The starting design is a nanobody of 121 residues, modelled against an Amphi-Trp domain-containing protein from Chloroflexota.

Target sequence: MSQNKEPQHKYFNLKSQDLKTQLQNLENYISIASKEKIEIWIDSDQETFLAIAPLKAVTAKLKCSILEVEKGIWRIKLSSY

Starting nanobody: QVQLQESGGGLVQAGGSLRLSCAASGRLSGVTALGWFRQAPGTEREFVAAITYSGGSTYYADSVKGRFTISIDKAKNTVYLQMNSLKPEDTAVYYCAAQFLRRSGEFENYWGQGTQVTVSS

This is the structural model for those sequences.
């Protein structure tokens, strides 16, 4: 714990985007996480996105986790193994 | 922890219909969504449809919208894929997937063994 820096990541906030756009962006985020070996943080409030994103990400061989960052707003984290 | 068994695949003529079933068992309290993927020879596994375990929200790949319907019977822990207006390009092995959320907040997918769907012209 000591001397740890905040994790380096790219952050994407999708709350204002429609579902189709959120899911289209997800393909790019999976590619970035796979190629750049950096953590990707994605915030969404859409139940359908939150159901699809982990299925696709883990299928693409990424680690995927979630936490609630605000009431009704969830953060998906993608990273390489 | 989660076992998935697909059934209902087979050979069908173009324009026909099939209904796939996926029975889920095991530690289901962590399951947040179920879905279907498919894979044709020489291709990557492709998303087809998903449904939230508790909420009934659904999503479909563009290639199957209007033709396929995903549904869940929570009493039987079984997810279905109704496939109508089948085309030769729908030929693939169809895999059931369960999205499991661990207490750590990490997701894990569980997979069935797959069921073959073959659509002849």
């Amino acid at each position: 714990m000591s001397q740890n820096k905040e994790p380096q990541h790219k952050y994407f906030n999708l709350k204002s985007q429609d579902l189709k756009t959120q899911l289209q962006n997800l393909e790019n985020y999976i590619s970035i996480a796979s190629k750049e070996k950096i953590e990707i943080w994605i915030d969404s409030d859409q139940e359908t996105f939150l159901a699809i994103a982990p299925l696709k990400a883990v299928t693409a061989k990424l680690k995927c986790s979630i936490l609630e960052v605000e009431k009704g707003i969830w953060r998906i984290k993608l990273s390489s193994y | 922890q989660v076992q998935l068994q697909e059934s209902g695949g087979g050979l069908v003529q173009a324009g026909g219909s099939l209904r796939l079933s996926c029975a889920a068992s095991g530690r289901l309290s962590g399951v947040t969504a179920l879905g279907w993927f498919r894979q044709a020879p020489g291709t990557e596994r492709e998303f087809v449809a998903a449904i939230t375990y508790s909420g009934g929200s659904t999503y479909y790949a563009d290639s199957v919208k209007g033709r396929f319907t995903i549904s869940i019977d929570k009493a039987k822990n079984t997810v279905y894929l109704q496939m109508n207006s089948l085309k030769p390009e729908d030929t693939a092995v169809y895999y059931c997937a369960a999205q499991f959320l661990r207490r750590s907040g990490e997701f894990e997918n569980y997979w069935g063994q797959g069921t073959q769907v073959t659509v002849s012209s």

Residues are numbered sequentially along each chain, not by an antibody scheme. All structures and outcomes here are computed predictions, and none has been checked by experiment.

The nanobody sits along a helical stretch of the target and a neighbouring strand. Its A33, in CDR1, meets target A51, and its Y59, in CDR2, meets target L23 and I52. Framework residues F37, F47 and W111 cover target L55, K56 and T59. CDR3 spans both elements, with Q99 and N109 on the helix and L101, G105 and F107 at the strand, target C64 to I66. Each candidate makes one swap in the incumbent, the best nanobody so far, and is compared with it.

How does A33L, in CDR1, change binding to the target?

Result: It erodes predicted binding. The alanine's methyl group rests against target A51, whereas the leucine variant cannot be placed with confidence. Both side chains are nonpolar, so the likely trouble is size: there seems to be little room so close to the helix.

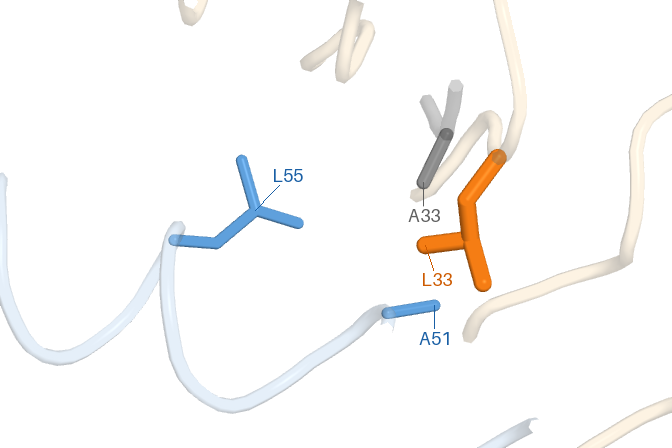
A33L near target A51 and L55, with the old side chain in gray, the new one in orange and target residues in blue. The close-ups each come from a single predicted structure, whose polar contacts are dashed; the text follows the consensus of the predictions, so the two can differ.

Does the F107H variant, altered in CDR3, gain or lose affinity?

Result: It loses a great deal of predicted affinity. F107 lies against target P54, C64, S65 and I66, and its backbone hydrogen-bonds to that of C64. With histidine, no reliable pose emerges. A smaller, more polar ring is probably a poor filler for this largely nonpolar junction of helix and strand.

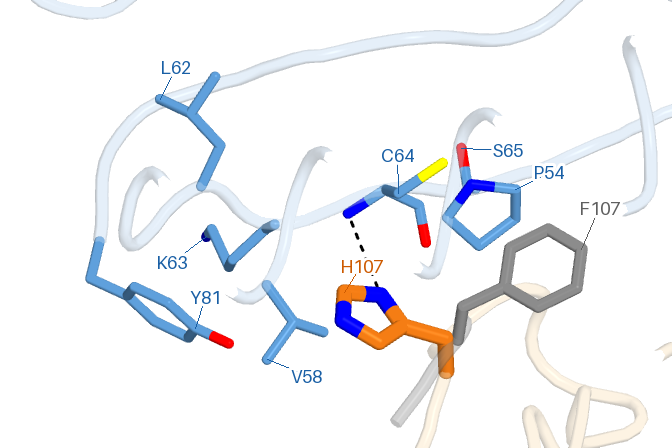
F107H with target residues including P54, V58, C64 and S65.

Does Q99Y, also in CDR3, improve recognition of the target?

Result: No, predicted recognition worsens sharply. The glutamine hydrogen-bonds to the backbone of target A51 and leans on P54 and L55. Tyrosine leaves the binding geometry uncertain, perhaps because its rigid ring is too bulky for that space.

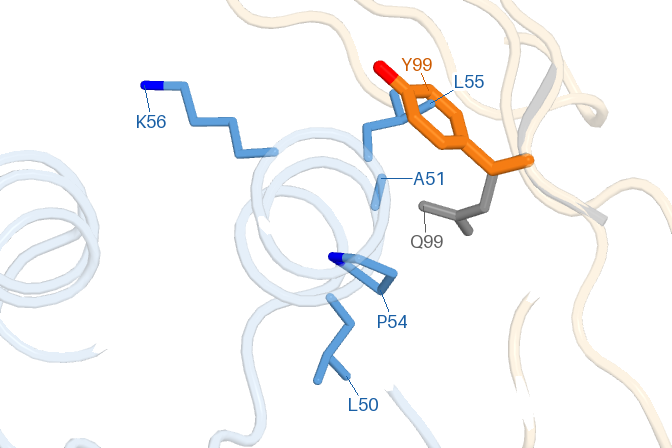
Q99Y laid onto the earlier design's pose, beside target A51, P54 and L55.

What does A33R, back in CDR1, do to binding?

Result: It severely erodes modelled binding. The snug contact between alanine and target A51 gives way to an unsettled complex. Arginine brings both length and charge, and since leucine also fares worse, crowding is the simplest shared explanation.

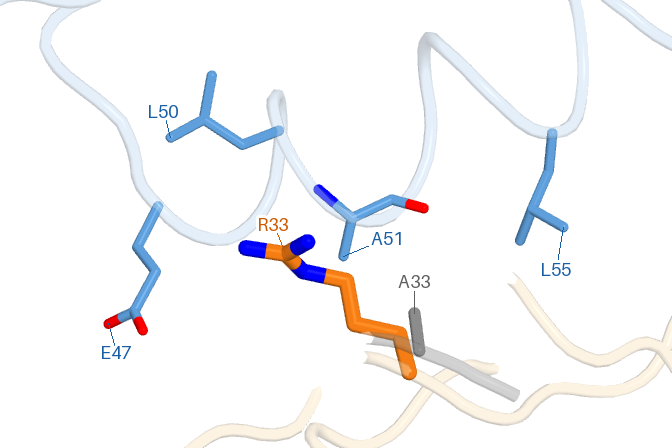
A33R with target E47, L50, A51 and L55.

Is affinity gained or lost with L101R, in CDR3?

Result: Predicted affinity falls steeply. L101 makes a hydrophobic contact with I66 on the target strand, and the arginine variant finds no dependable placement. A charged group is presumably a poor partner for isoleucine's hydrocarbon surface.

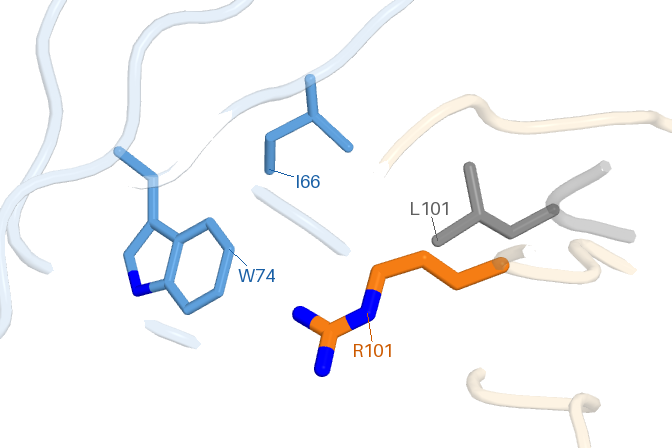
L101R beside target I66 and W74.

Does G105I, further along CDR3, confer better recognition?

Result: No, recognition is predicted to be far worse. G105 forms a backbone-to-backbone hydrogen bond with target I66, and with isoleucine the pose becomes doubtful. Glycine permits close approaches and backbone angles that a branched residue resists, and the loop may need that freedom to reach the strand.

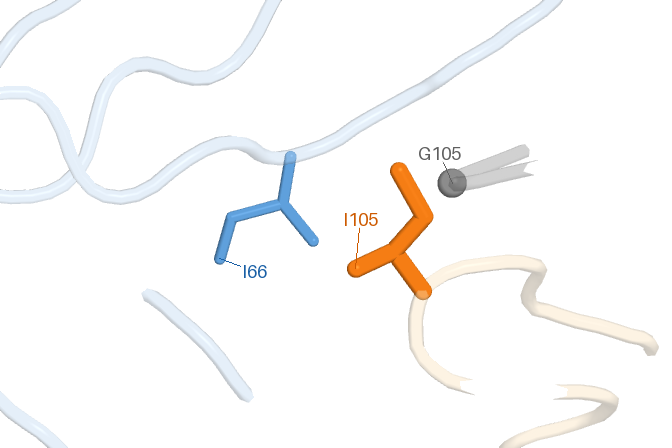
G105I next to target I66.

How does L101T, in the same loop, affect binding?

Result: It greatly weakens predicted binding. Leucine reaches target I66, but the shorter, hydroxyl-bearing threonine yields no trustworthy complex. Taken with arginine, this suggests that the position needs a sizeable nonpolar side chain, and that merely being uncharged is not enough.

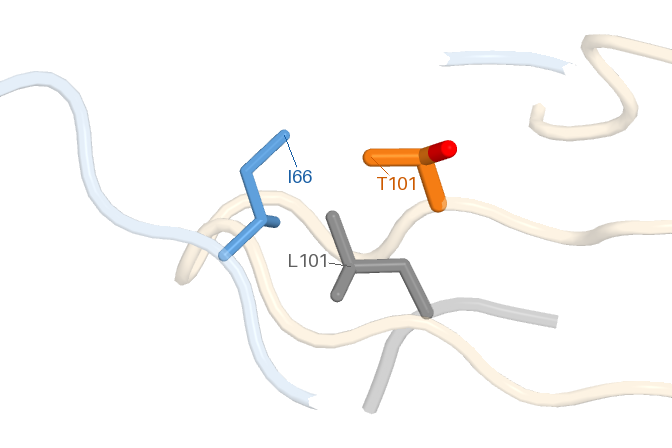
L101T next to target I66.

Does the Q99E variant gain or lose affinity?

Result: It loses heavily in computed affinity, and its position on the target is unresolved. Glutamate has nearly the shape of glutamine but cannot donate a hydrogen bond to the backbone of target A51. It would also put a charge against nonpolar P54 and L55, which may be the greater cost. The starting design remains the incumbent.

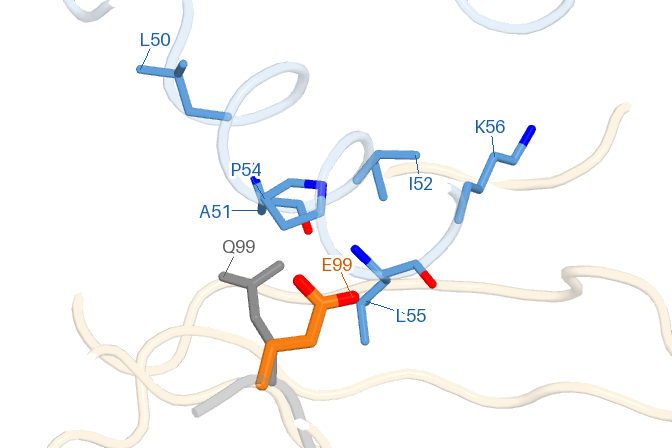
Q99E laid onto the earlier design's pose, near target A51, P54 and L55.

Does N109T, late in CDR3, improve recognition?

Result: Yes, predicted recognition improves greatly, and this candidate becomes the incumbent. The asparagine touches target L55 and V58 and hydrogen-bonds to T59 and the L55 backbone. Threonine keeps only the contact with V58. Elsewhere, binder Y59 now meets target K56, and binder Q99 gives up its hydrogen bond to target A51.

The contacts alone do not explain so large a gain. Threonine's methyl group may suit valine better than an amide does, and hydrogen bonds can be worth little when polar groups must shed water to form them.

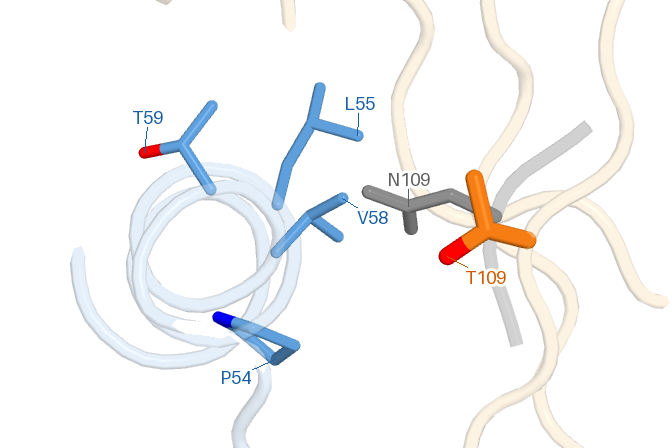
N109T with target P54, L55, V58 and T59.

How does E106D, in CDR3, change binding?

Result: It leaves predicted binding about as it is, and the incumbent stays. Glutamate and aspartate both just graze target C64 and S65. Shortening a side chain that is so little engaged, while keeping its charge, apparently matters little.

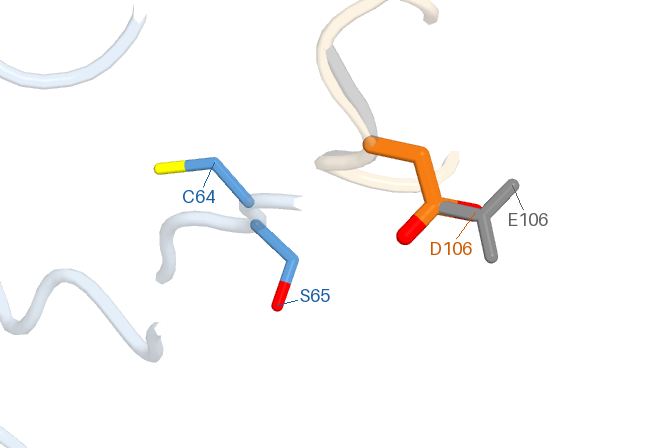
E106D beside target C64 and S65.

Does G35Q, in CDR1, bring a gain or a loss of affinity?

Result: It brings a large predicted loss. The glycine only brushes target L55, yet glutamine leaves no convincing pose. Sparse contact need not mean spare room: the absence of a side chain here may be what lets the target's leucine settle against the nanobody.

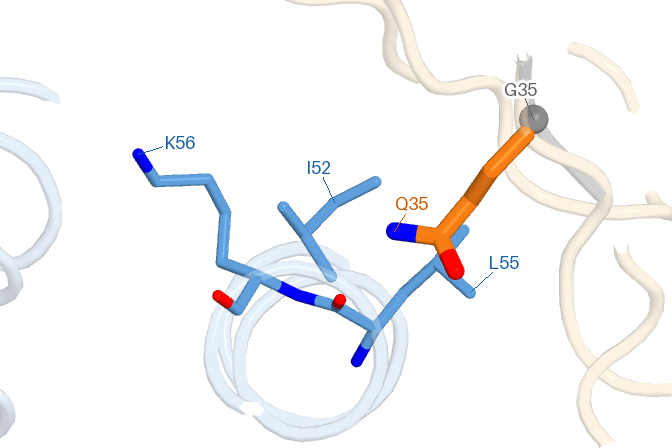
G35Q laid onto the earlier design's pose, near target I52, L55 and K56.

Does Q99A confer improved recognition?

Result: Yes, modelled recognition improves, and the new incumbent carries N109T+Q99A. Before the swap, the glutamine lies against target P54 and L55, its hydrogen bond now going to the P54 backbone. Alanine retains just the L55 contact. Meanwhile binder T32 comes to rest on target A51, and binder F107 loses touch with target S65.

Tyrosine and glutamate, though tried before N109T, point the same way. This spot seems to prefer something small and nonpolar, which may let the helix seat more comfortably.

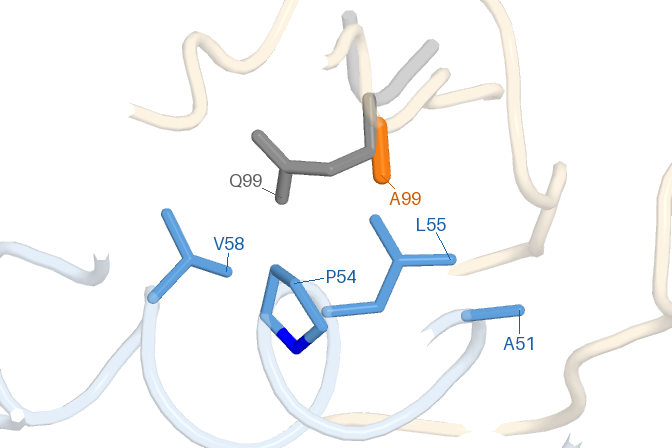
Q99A with target A51, P54, L55 and V58.

What does T32I, in CDR1, do to binding?

Result: It erodes predicted binding. In the incumbent, T32 both touches target A51 and hydrogen-bonds to its backbone. Isoleucine preserves the touch but has no hydroxyl for the bond. This polar interaction appears to be worth more than the added hydrocarbon.

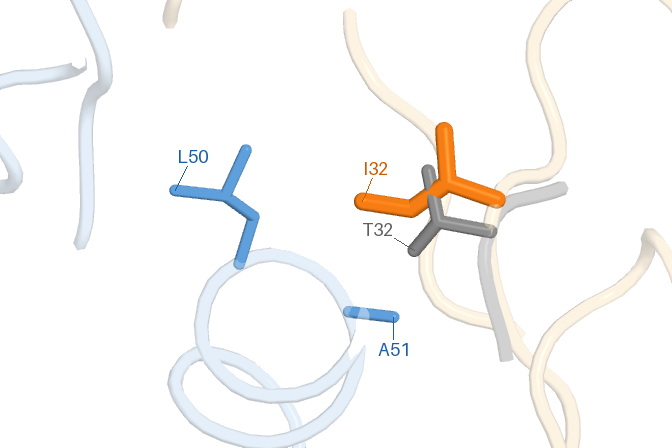
T32I beside target L50 and A51.

Does the F107R variant gain or lose affinity?

Result: Its predicted affinity drops drastically. The phenylalanine sits against target P54, C64 and I66, its backbone still bonded to C64, while the arginine variant cannot be positioned reliably. As with histidine, the likely cause is a polar group where a hydrophobic ring fits.

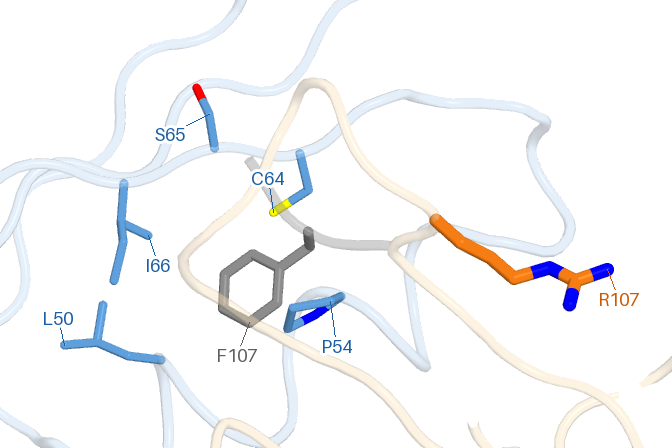
F107R laid onto the earlier design's pose, near target P54, C64, S65 and I66.

Does E106T, next door in CDR3, improve recognition?

Result: No, predicted recognition is essentially unaffected, so the swap is not kept. Threonine skims target C64 and S65 much as glutamate does. Neither the length nor the negative charge of this side chain seems important.

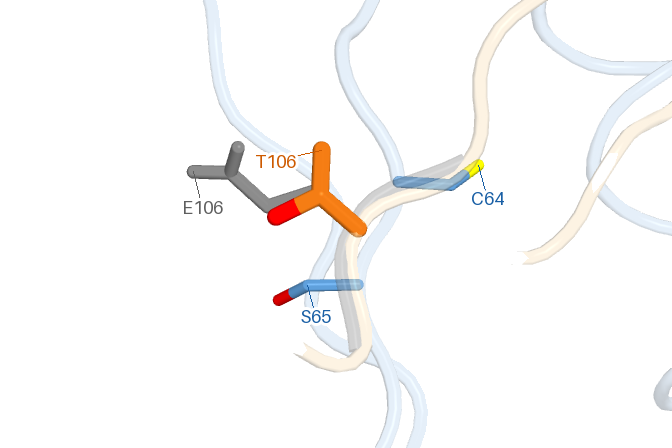
E106T beside target C64 and S65.

How does Y59V, in CDR2, change binding?

Result: It boosts predicted binding, and the incumbent becomes N109T+Q99A+Y59V. By this stage the tyrosine contacts target L23 and K56 and hydrogen-bonds to E27. Valine keeps L23, gives up K56 and E27, and picks up target I52. A compact aliphatic side chain plausibly matches the leucine and isoleucine patch well enough to outweigh the lost bond.

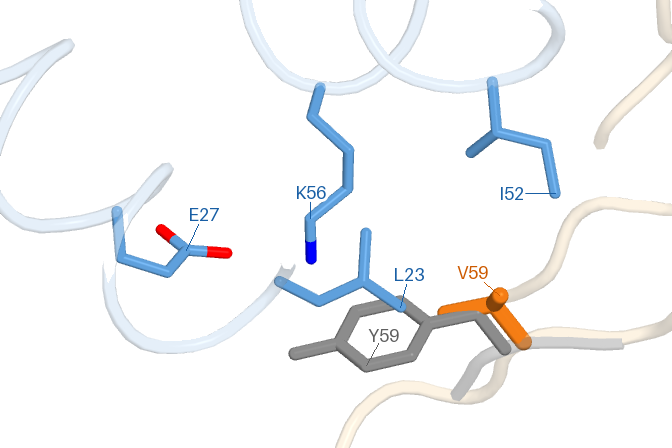
Y59V with target L23, E27, I52 and K56.

Is affinity gained or lost with L34I, in CDR1?

Result: Neither; predicted affinity is about the same, and the incumbent holds. Both isomers make only glancing contact with target L55, so moving the branch point probably changes little that the target can sense.

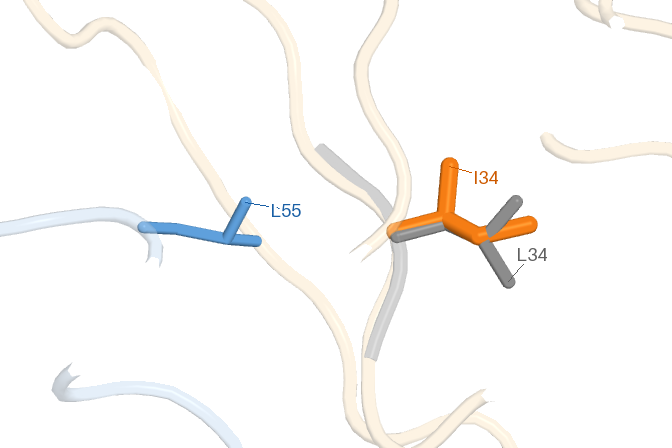
L34I near target L55.

The best design overall is therefore N109T+Q99A+Y59V, with a confidently modelled interface and far better predicted binding than the start.

Final nanobody: QVQLQESGGGLVQAGGSLRLSCAASGRLSGVTALGWFRQAPGTEREFVAAITYSGGSTVYADSVKGRFTISIDKAKNTVYLQMNSLKPEDTAVYYCAAAFLRRSGEFETYWGQGTQVTVSS

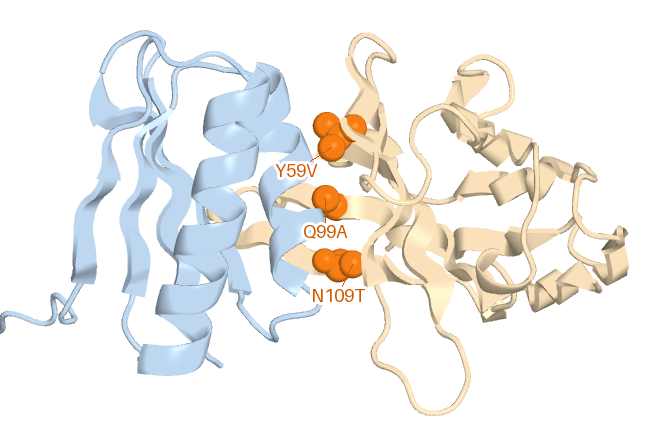
The whole final complex, with the target in pale blue, the nanobody in pale orange and the side chains that differ from the start as orange spheres.

What, then, does this target want from a binder? Along its helix, the predictions favor compact side chains: binder A33 against target A51 and I52, A99 against P54 and L55, T109 against V58, and V59 against L23 and I52. They also favor leaving binder G35 bare and keeping the hydroxyl of binder T32 for the backbone of target A51. The nanobody's F37, F47 and W111, together with its A50, T52 and S57, complete this surface, though no candidate probes them.

At the target strand, the predictions favor backbone pairing flanked by hydrophobic side chains. Binder G105 and F107 bond to the backbones of target I66 and C64, while the F107 ring bridges to the helix and binder L101 covers I66. Binder positions 34 and 106 tolerate the swaps tried, without benefit.

The things to avoid are bulk at binder positions 33, 35 and 105, a large ring or a negative charge at 99, and polar or charged replacements at 101 and 107. Hydrogen bonds need not be preserved for their own sake, since every swap carried forward gives up hydrogen bonding by the old side chain. On this largely nonpolar site, the predictions favor a close, uncrowded fit.